The target is a GPW/gp25 family protein from Cyanophyceae.

Target sequence: MTGRKNLVQAVLNRLHTRQGELAELGHPDYGSRLHELMGELNSDRTRRLAELYLRQCLAQESRIAEVVEVSFEPPQRDLGLQTTLAAQVILRPVDELATIVLNVTLAL

Starting nanobody, numbered sequentially along the chain: EVQLVESGGGLVQAGGSLRLSCVASGITISSRYMAWYRQPPGNERDWVATILDGITAYADSVKGRFTVSRDNAKNTLYLQMNSLEPEDTATYYCWDDSTNIWGQGTLVTVSS

Computed backbone of the complex, before any changes:
Amino acid sequence: MTGRKNLVQAVLNRLHTRQGELAELGHPDYGSRLHELMGELNSDRTRRLAELYLRQCLAQESRIAEVVEVSFEPPQRDLGLQTTLAAQVILRPVDELATIVLNVTLAL
Amino acid sequence: EVQLVESGGGLVQAGGSLRLSCVASGITISSRYMAWYRQPPGNERDWVATILDGITAYADSVKGRFTVSRDNAKNTLYLQMNSLEPEDTATYYCWDDSTNIWGQGTLVTVSS
């Protein structure tokens, strides 16, 4: 049994839920604004905004002590993959020194 | 009508500190997606820091040394720069996303 695996699953669920989607259930802030980036180019502006949305979403999770780093793969022009944004998130759970590396892919 | 005016730049020794100000007019800055950029001499404009509501993010080169904040009462965005190094020498610009307006910039020179 791993609390780490449970935390990873909870983070992924939160990131893939539109913020506001659960408002009728009393959870108006649950989720992320990442869906607002749909239709954008994988530009520097979009990646910086995605980082803010990721950090905003992850700040809701009390089991995360720190979001250590958010980085992005550069756009892969030669494969026609400009419609995706690939992020790596390094986070540190509360009461732990070890970090978790989470890979997030967002369709633009 | 919408203006961003930077100030607070100057000459400072390495290891020193400066606080840049960006005073906005024609918009209310609270909750807005805003950023600081810098342009080193002879180089392209580089991202420094962003703020959206109370959430901030920083370029790796300035993380831990620079802090972006805002004072809604003064309609002013700040960049606190500590532990300055010569590579921080640049013209610093304030930017607002929704208007795509840039300030005129304020020059920071860090001497060794």

Structures and binding outcomes alike are computed here; the changes in binding are predictions, not measurements.

## Design 1: tyrosine 33 to histidine

In simulations of the complex with the target, the tyrosine 33 to histidine variant is predicted to bind less favorably than the starting nanobody, which remains the running best. Position 33 lies in CDR1. The original tyrosine side chain hydrogen-bonds to the backbone of target Leu49 and rests against the side chains of target Leu49 and Leu52. The model does not place the histidine reliably, so no replacement contacts can be described. A plausible reason for the loss is that histidine is smaller and more polar than tyrosine, which suits a pair of leucines less well.

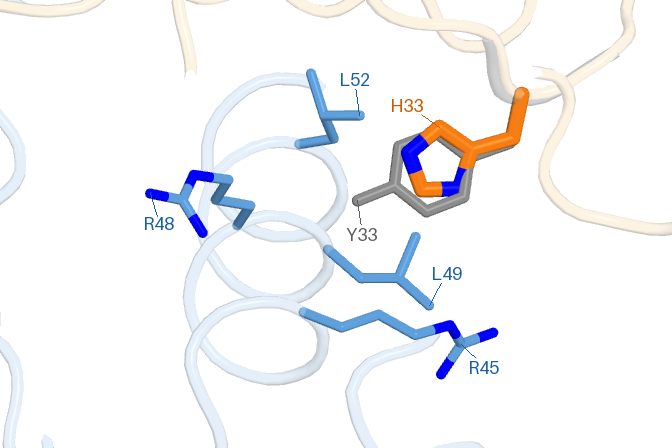
Tyrosine 33 to histidine, laid onto the earlier design's pose, with the old side chain in gray, the new one in orange, and target residues Arg45, Arg48, Leu49 and Leu52 in blue. Each close-up shows one of several predicted models, with close polar atoms joined by dashes; some don't hold up in repeat predictions, and the text doesn't count them.

## Design 2: threonine 50 to serine

Threonine 50 to serine — predicted call: much better. The substitution is carried forward. Position 50 is in CDR2, where the threonine makes only marginal contact with target Leu52. The smaller serine settles more firmly against that leucine in the model, and binder Asp53, also in CDR2, gains a hydrogen bond to target Gln56. The lost methyl group may let this part of the loop sit closer to the target, though the contacts alone do not prove that this is the cause.

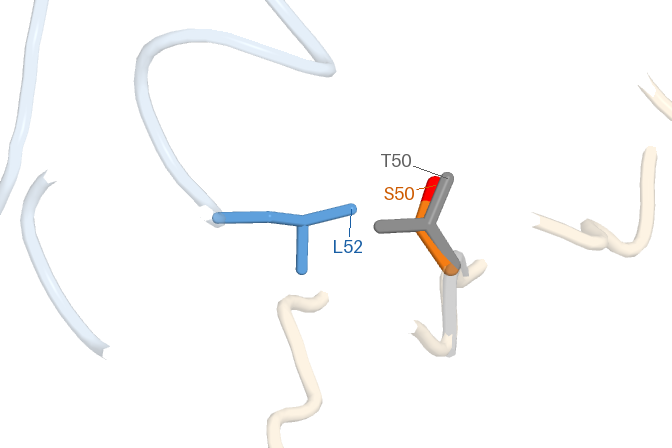
Close-up of threonine 50 to serine, with target Leu52.

## Design 3: tyrosine 33 to phenylalanine

Here's what tyrosine 33 to phenylalanine is predicted to do to this binder: it raises affinity. The substitution joins serine 50 in the running best. The tyrosine's hydrogen bond to the backbone of target Leu49 disappears, since phenylalanine has no hydroxyl group. The aromatic ring keeps its contacts with target Leu49 and Leu52 and adds one with target Arg48. The likely inference is that a wholly nonpolar ring suits this leucine-lined spot better than one carrying a polar group, even at the price of a hydrogen bond.

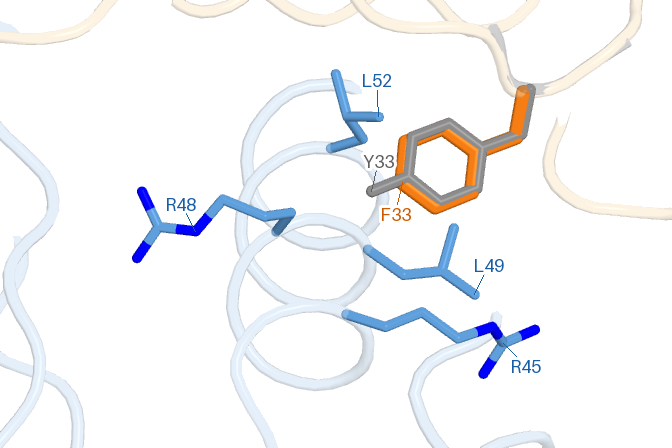
Close-up of tyrosine 33 to phenylalanine, with target residues Arg45, Arg48, Leu49 and Leu52.

## Design 4: aspartate 97 to proline

The aspartate 97 to proline variant's engagement with the target likely fades, and by a large margin, so the running best stays as it was. Position 97 is in CDR3, where the aspartate forms a salt bridge with target Arg45. Proline carries no charge and cannot form that pair. The model gives it no dependable position, so its own contacts remain unknown. Loss of the negative charge opposite an arginine is the simplest explanation; proline's rigidity may also disturb the loop.

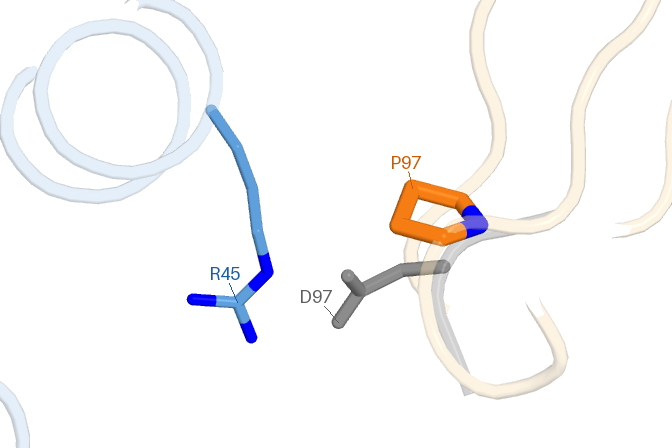
Aspartate 97 to proline, laid onto the earlier design's pose, with target Arg45.

## Design 5: aspartate 97 to serine

Judged against the running best, aspartate 97 to serine is predicted to confer much diminished binding to the target. It is not carried forward. The aspartate's salt bridge with target Arg45 gives way to a hydrogen bond from serine to the same arginine, and binder Trp95, also in CDR3, comes to rest against Arg45 as well. Neither contact makes up for the loss in the prediction. Serine is polar but uncharged, which suggests that the negative charge itself matters here.

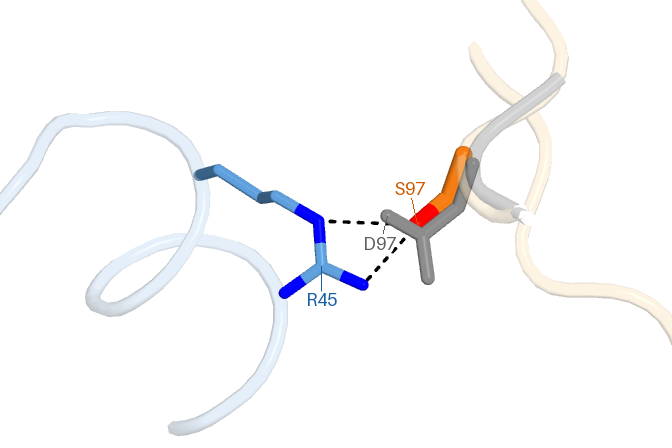
Close-up of aspartate 97 to serine, with target Arg45.

## Design 6: leucine 52 to isoleucine

Predicted binding affinity following leucine 52 to isoleucine turns out about the same, and the running best keeps its leucine. Position 52, in CDR2, lies against target Leu52 and Tyr53. Isoleucine touches the same two residues. The two side chains are equal in size and equally nonpolar, differing only in where they branch, so a near-neutral result fits the unchanged contacts.

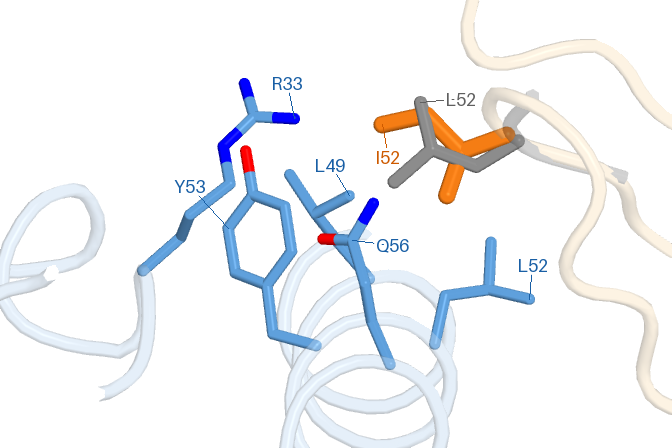
Close-up of leucine 52 to isoleucine, with target residues Arg33, Leu49, Leu52, Tyr53 and Gln56.

## Design 7: alanine 57 to isoleucine, with serine 98 to glutamate

In simulations of the complex with the target, the variant joining alanine 57 to isoleucine with serine 98 to glutamate is predicted to bind more favorably than the running best. Both substitutions are carried forward. Position 57 is in CDR2, where the alanine meets only target Glu51; the larger isoleucine reaches target Arg48, Glu51 and Leu52. Position 98, in CDR3, has no steady contact with the target before or after.

Elsewhere, serine 50 loosens its hold on target Leu52, and binder Lys63 is no longer close to the like-charged target Arg55. The added nonpolar surface at position 57 is a likely contributor, but the two substitutions arrive together and their shares cannot be separated.

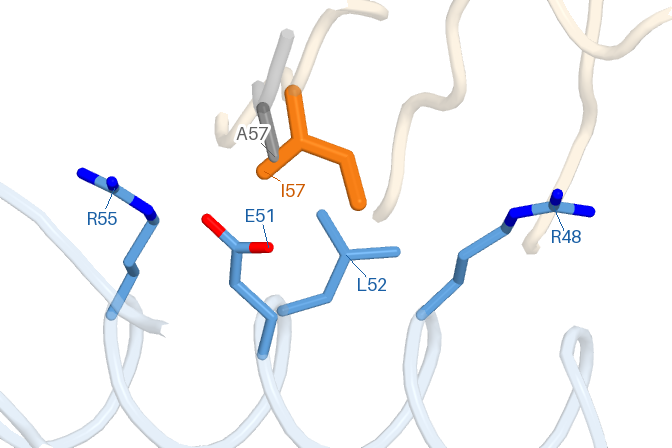
Close-up of alanine 57 to isoleucine, with target residues Arg48, Glu51, Leu52 and Arg55.

## Design 8: serine 50 to threonine

Serine 50 to threonine — predicted call: much worse. The running best keeps its serine. This restores the starting residue at position 50 of CDR2, now alongside phenylalanine 33, isoleucine 57 and glutamate 98. Serine and threonine both make only slight contact with target Arg48 and Leu52, so the listed contacts do not explain the size of the drop. The preference for serine does agree with the earlier exchange in the opposite direction, and threonine's extra bulk remains a possible reason.

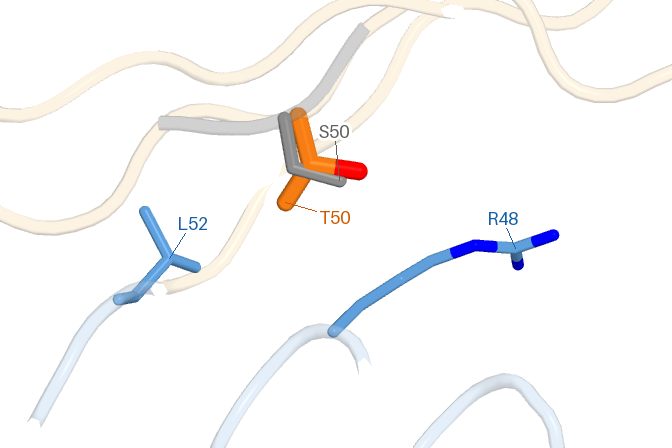
Close-up of serine 50 to threonine, with target residues Arg48 and Leu52.

## Design 9: aspartate 97 to phenylalanine

Here's what aspartate 97 to phenylalanine is predicted to do to this binder: it lowers affinity greatly. The running best is unchanged. The aspartate's salt bridge with target Arg45 is lost, and the model cannot settle the phenylalanine's position with any confidence. A large aromatic ring offers nonpolar surface but no negative charge, and that appears to be a poor exchange opposite an arginine.

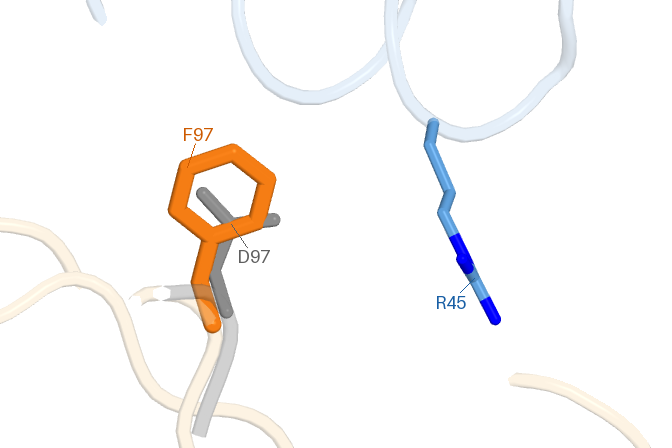
Close-up of aspartate 97 to phenylalanine, with target Arg45.

## Design 10: isoleucine 55 to histidine

The isoleucine 55 to histidine variant's engagement with the target likely remains about steady, and the running best keeps isoleucine. Position 55, in CDR2, lies against target Leu52, Arg55 and Gln56. Histidine retains only the contact with Gln56. The loss of two neighbors without a clear predicted penalty suggests that these contacts add little on balance, although the contacts do not show what offsets them.

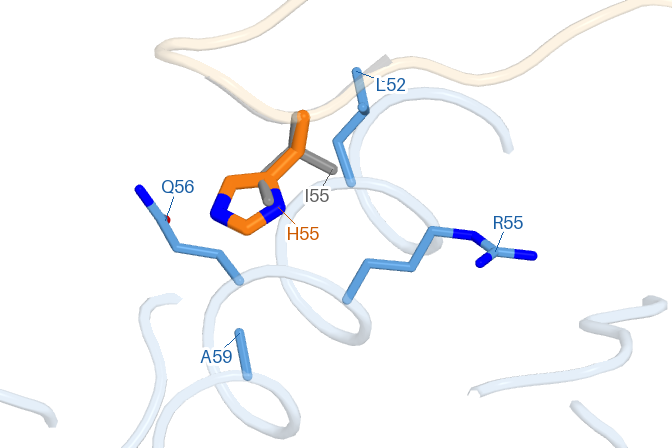
Close-up of isoleucine 55 to histidine, with target residues Leu52, Arg55, Gln56 and Ala59.

## Design 11: phenylalanine 33 to tyrosine, with aspartate 53 to glutamate

Judged against the running best, phenylalanine 33 to tyrosine together with aspartate 53 to glutamate is predicted to confer diminished binding to the target. Neither is carried forward. In CDR1, tyrosine 33 touches the same target residues as phenylalanine, Leu49 and Leu52. In CDR2, glutamate 53 keeps aspartate's hydrogen bond to target Gln56 and adds a salt bridge with target Arg33. The gained salt bridge does not bring a better prediction overall, and this pair alone cannot show which substitution is responsible.

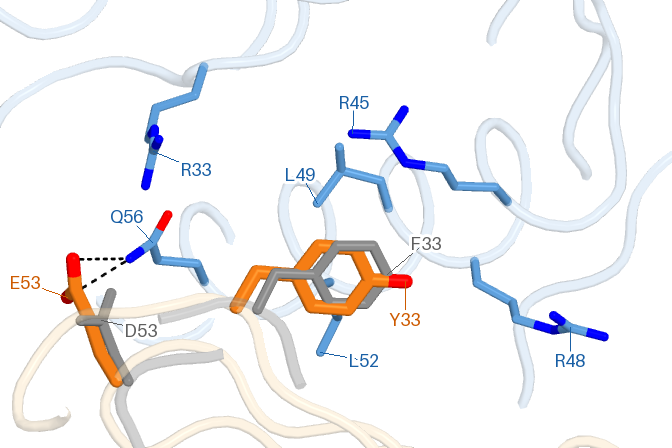
Close-up of phenylalanine 33 to tyrosine and aspartate 53 to glutamate, with target residues Arg33, Arg45, Arg48, Leu49, Leu52 and Gln56.

## Design 12: phenylalanine 33 to leucine

Predicted binding affinity following phenylalanine 33 to leucine turns out much lower, and the running best stays in place. The phenylalanine in CDR1 rests squarely against target Leu49 and Leu52, whereas leucine only grazes them. Leucine is nonpolar too, so greasiness alone does not seem sufficient at this position. The smaller side chain, lacking an aromatic ring, probably covers too little of the target's leucine pair.

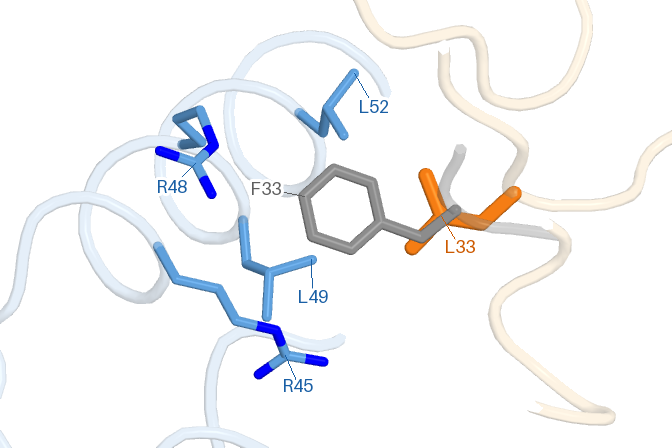
Close-up of phenylalanine 33 to leucine, with target residues Arg45, Arg48, Leu49 and Leu52.

## Design 13: aspartate 53 to arginine, with isoleucine 57 to valine

In simulations of the complex with the target, the variant joining aspartate 53 to arginine with isoleucine 57 to valine is predicted to bind far less favorably than the running best, which is retained. Both positions are in CDR2. Aspartate 53 hydrogen-bonds to target Gln56, and isoleucine 57 covers target Arg48, Glu51 and Leu52. Neither replacement is placed reliably by the model. Putting a positive charge on a surface rich in arginines is a likely handicap, but valine's part in the loss is not isolated.

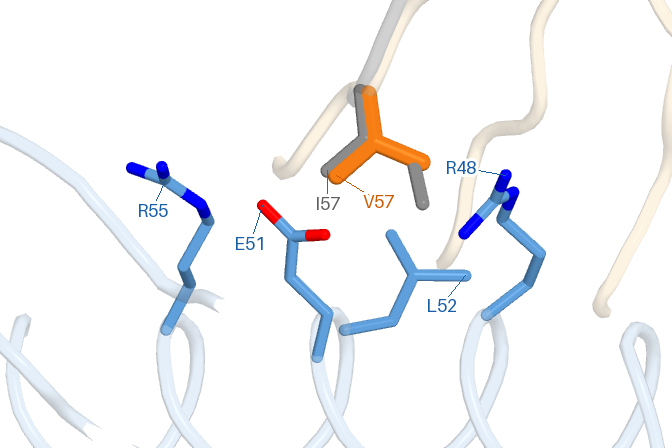
Close-up of isoleucine 57 to valine, with target residues Arg48, Glu51, Leu52 and Arg55.

## Design 14: leucine 52 to asparagine

Leucine 52 to asparagine — predicted call: worse. The running best keeps leucine. In CDR2, the leucine lies against target Leu52 and Tyr53; asparagine holds on to Leu52 but loses Tyr53. Asparagine is polar, and the likely reason for the decline is that it makes a poorer partner for these largely nonpolar neighbors. Isoleucine, which keeps both contacts, shows no such penalty.

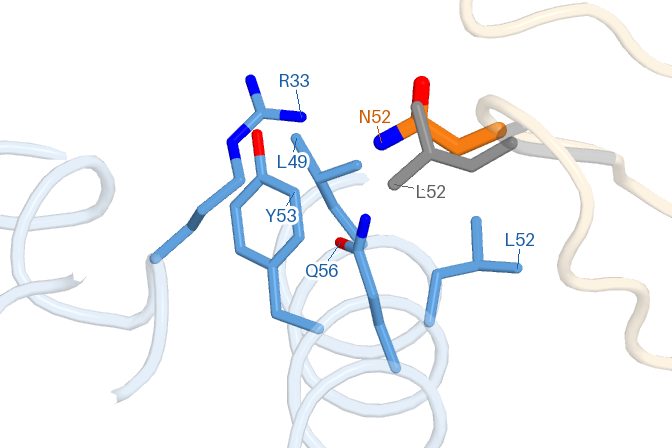
Close-up of leucine 52 to asparagine, with target residues Arg33, Leu49, Leu52, Tyr53 and Gln56.

## Design 15: phenylalanine 33 to tyrosine

Here's what phenylalanine 33 to tyrosine is predicted to do to this binder: it lowers affinity. The running best keeps phenylalanine. Both side chains lie against target Leu49 and Leu52, so the contacts do not separate them; the added polar hydroxyl may be the cost. Tested alone, this substitution is enough to weaken the prediction, so the earlier pairing with glutamate 53 need not count against glutamate.

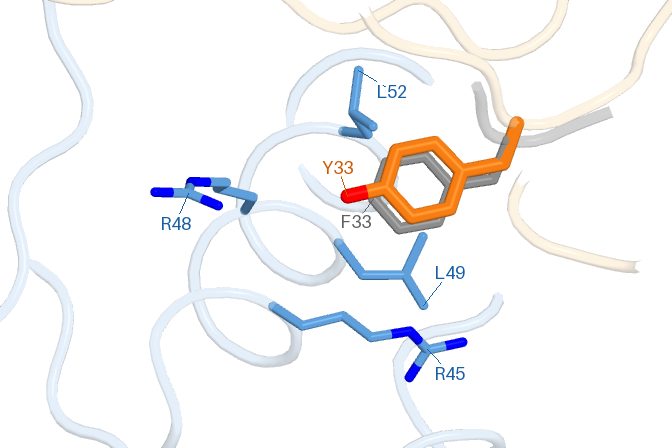
Close-up of phenylalanine 33 to tyrosine, with target residues Arg45, Arg48, Leu49 and Leu52.

## Design 16: aspartate 97 to asparagine

The aspartate 97 to asparagine variant's engagement with the target likely fades, and the substitution is not adopted. Asparagine is close to aspartate in size but has no charge. In CDR3, it replaces the salt bridge to target Arg45 with a hydrogen bond to the same residue. That makes this a fairly clean comparison, and it points to the negative charge as the useful feature. The predicted loss is plain, but smaller than the large one seen with serine.

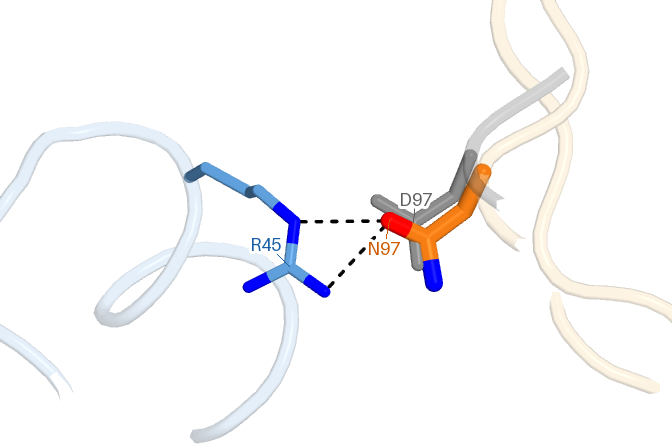
Close-up of aspartate 97 to asparagine, with target Arg45.

## Design 17: aspartate 97 to isoleucine

Judged against the running best, aspartate 97 to isoleucine is predicted to confer greatly diminished binding to the target. The aspartate stays. Isoleucine cannot maintain the salt bridge with target Arg45, and its modelled position is too uncertain to assign new contacts. A nonpolar side chain offers the arginine neither a charge nor a hydrogen bond, which probably accounts for the drop.

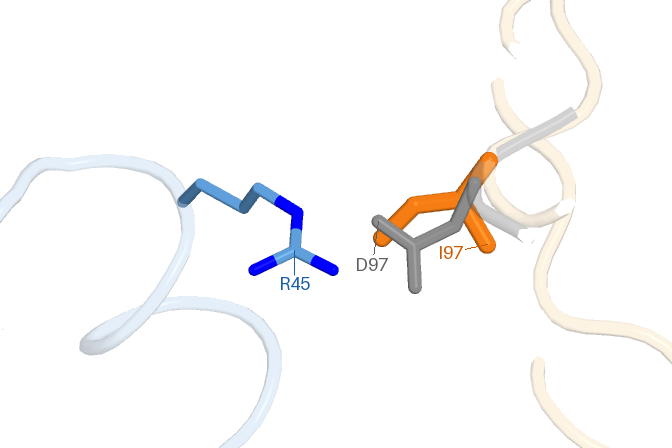
Close-up of aspartate 97 to isoleucine, with target Arg45.

## Design 18: aspartate 97 to alanine

Predicted binding affinity following aspartate 97 to alanine turns out much lower, and the running best is unchanged. Alanine removes most of the side chain, and with it the salt bridge to target Arg45; no steady contact with the target takes its place. The result suggests that the aspartate contributes actively to the modelled interface, rather than merely being tolerated there.

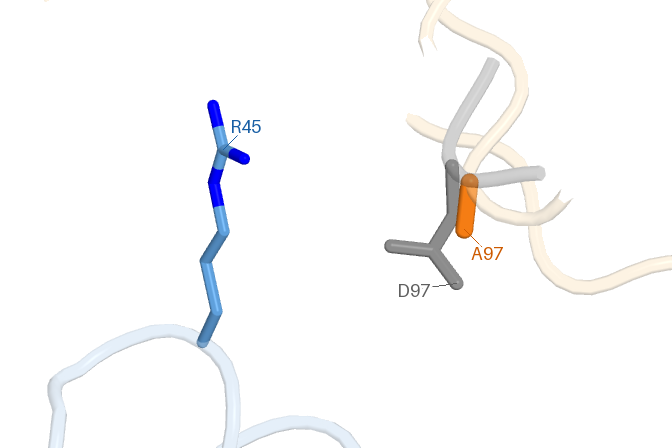
Close-up of aspartate 97 to alanine, with target Arg45.

## Design 19: isoleucine 55 to valine

In simulations of the complex with the target, the isoleucine 55 to valine variant is predicted to bind about as favorably as the running best, which keeps isoleucine. Valine, one carbon shorter, still touches target Leu52, Arg55 and Gln56 from CDR2. The unchanged set of contacts fits the near-neutral prediction, and the small loss of nonpolar surface appears to matter little.

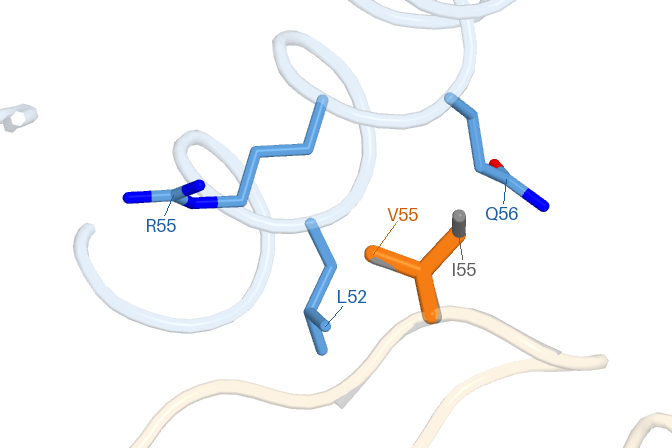
Close-up of isoleucine 55 to valine, with target residues Leu52, Arg55 and Gln56.

## The resulting design

The overall best is the design first reached with isoleucine 57 and glutamate 98. It differs from the starting nanobody by phenylalanine 33, serine 50, isoleucine 57 and glutamate 98, and its predicted binding is far better than that of the start.

Final sequence: EVQLVESGGGLVQAGGSLRLSCVASGITISSRFMAWYRQPPGNERDWVASILDGITIYADSVKGRFTVSRDNAKNTLYLQMNSLEPEDTATYYCWDDETNIWGQGTLVTVSS

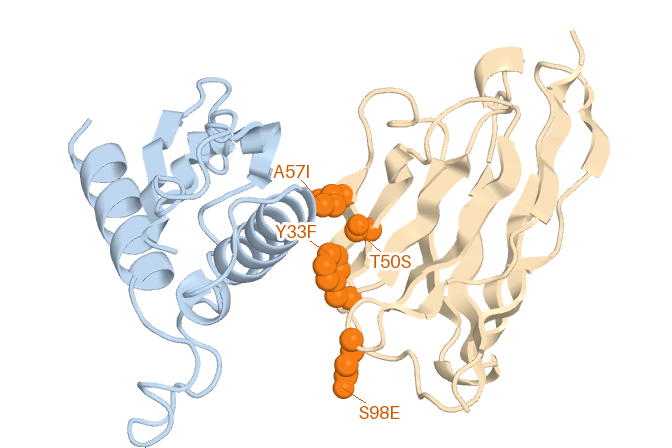
The whole final complex, with the target in pale blue, the binder in pale orange, and the side chains that differ from the start as orange spheres.

## What this target wants from a binder

The predictions favor a binder that pairs a negative charge with target Arg45 and lays nonpolar side chains along the helical surface around target Leu49 and Leu52.

Position 97 is the most demanding. Aspartate is preferred over all six replacements tried, every one of them uncharged. Asparagine and serine still hydrogen-bond to Arg45, yet both are predicted to be weaker, so polarity alone is not an adequate substitute for charge.

Position 33 favors a nonpolar aromatic ring. Phenylalanine is preferred to tyrosine in both backgrounds tested, while histidine and leucine also fall short of the aromatic residues they replace. Position 52 wants a nonpolar side chain: leucine and isoleucine are nearly equivalent, and asparagine is worse. Position 55 is more forgiving, with isoleucine, valine and histidine predicted to perform about alike.

Position 50 favors serine over threonine in both directions, although the contacts only partly explain why. At position 57, the larger isoleucine gains contacts and belongs to a favorable pair, but its benefit is not separated from that of glutamate 98. At position 53, aspartate's hydrogen bond to target Gln56 is worth keeping; glutamate and arginine appear only in combinations, so their individual effects remain open.

The choices to avoid are an uncharged residue opposite Arg45, a small or polar replacement for the ring at position 33, and a polar side chain at position 52. Adding positive charge near the target's arginines also looks risky, though that rests on a single combined variant.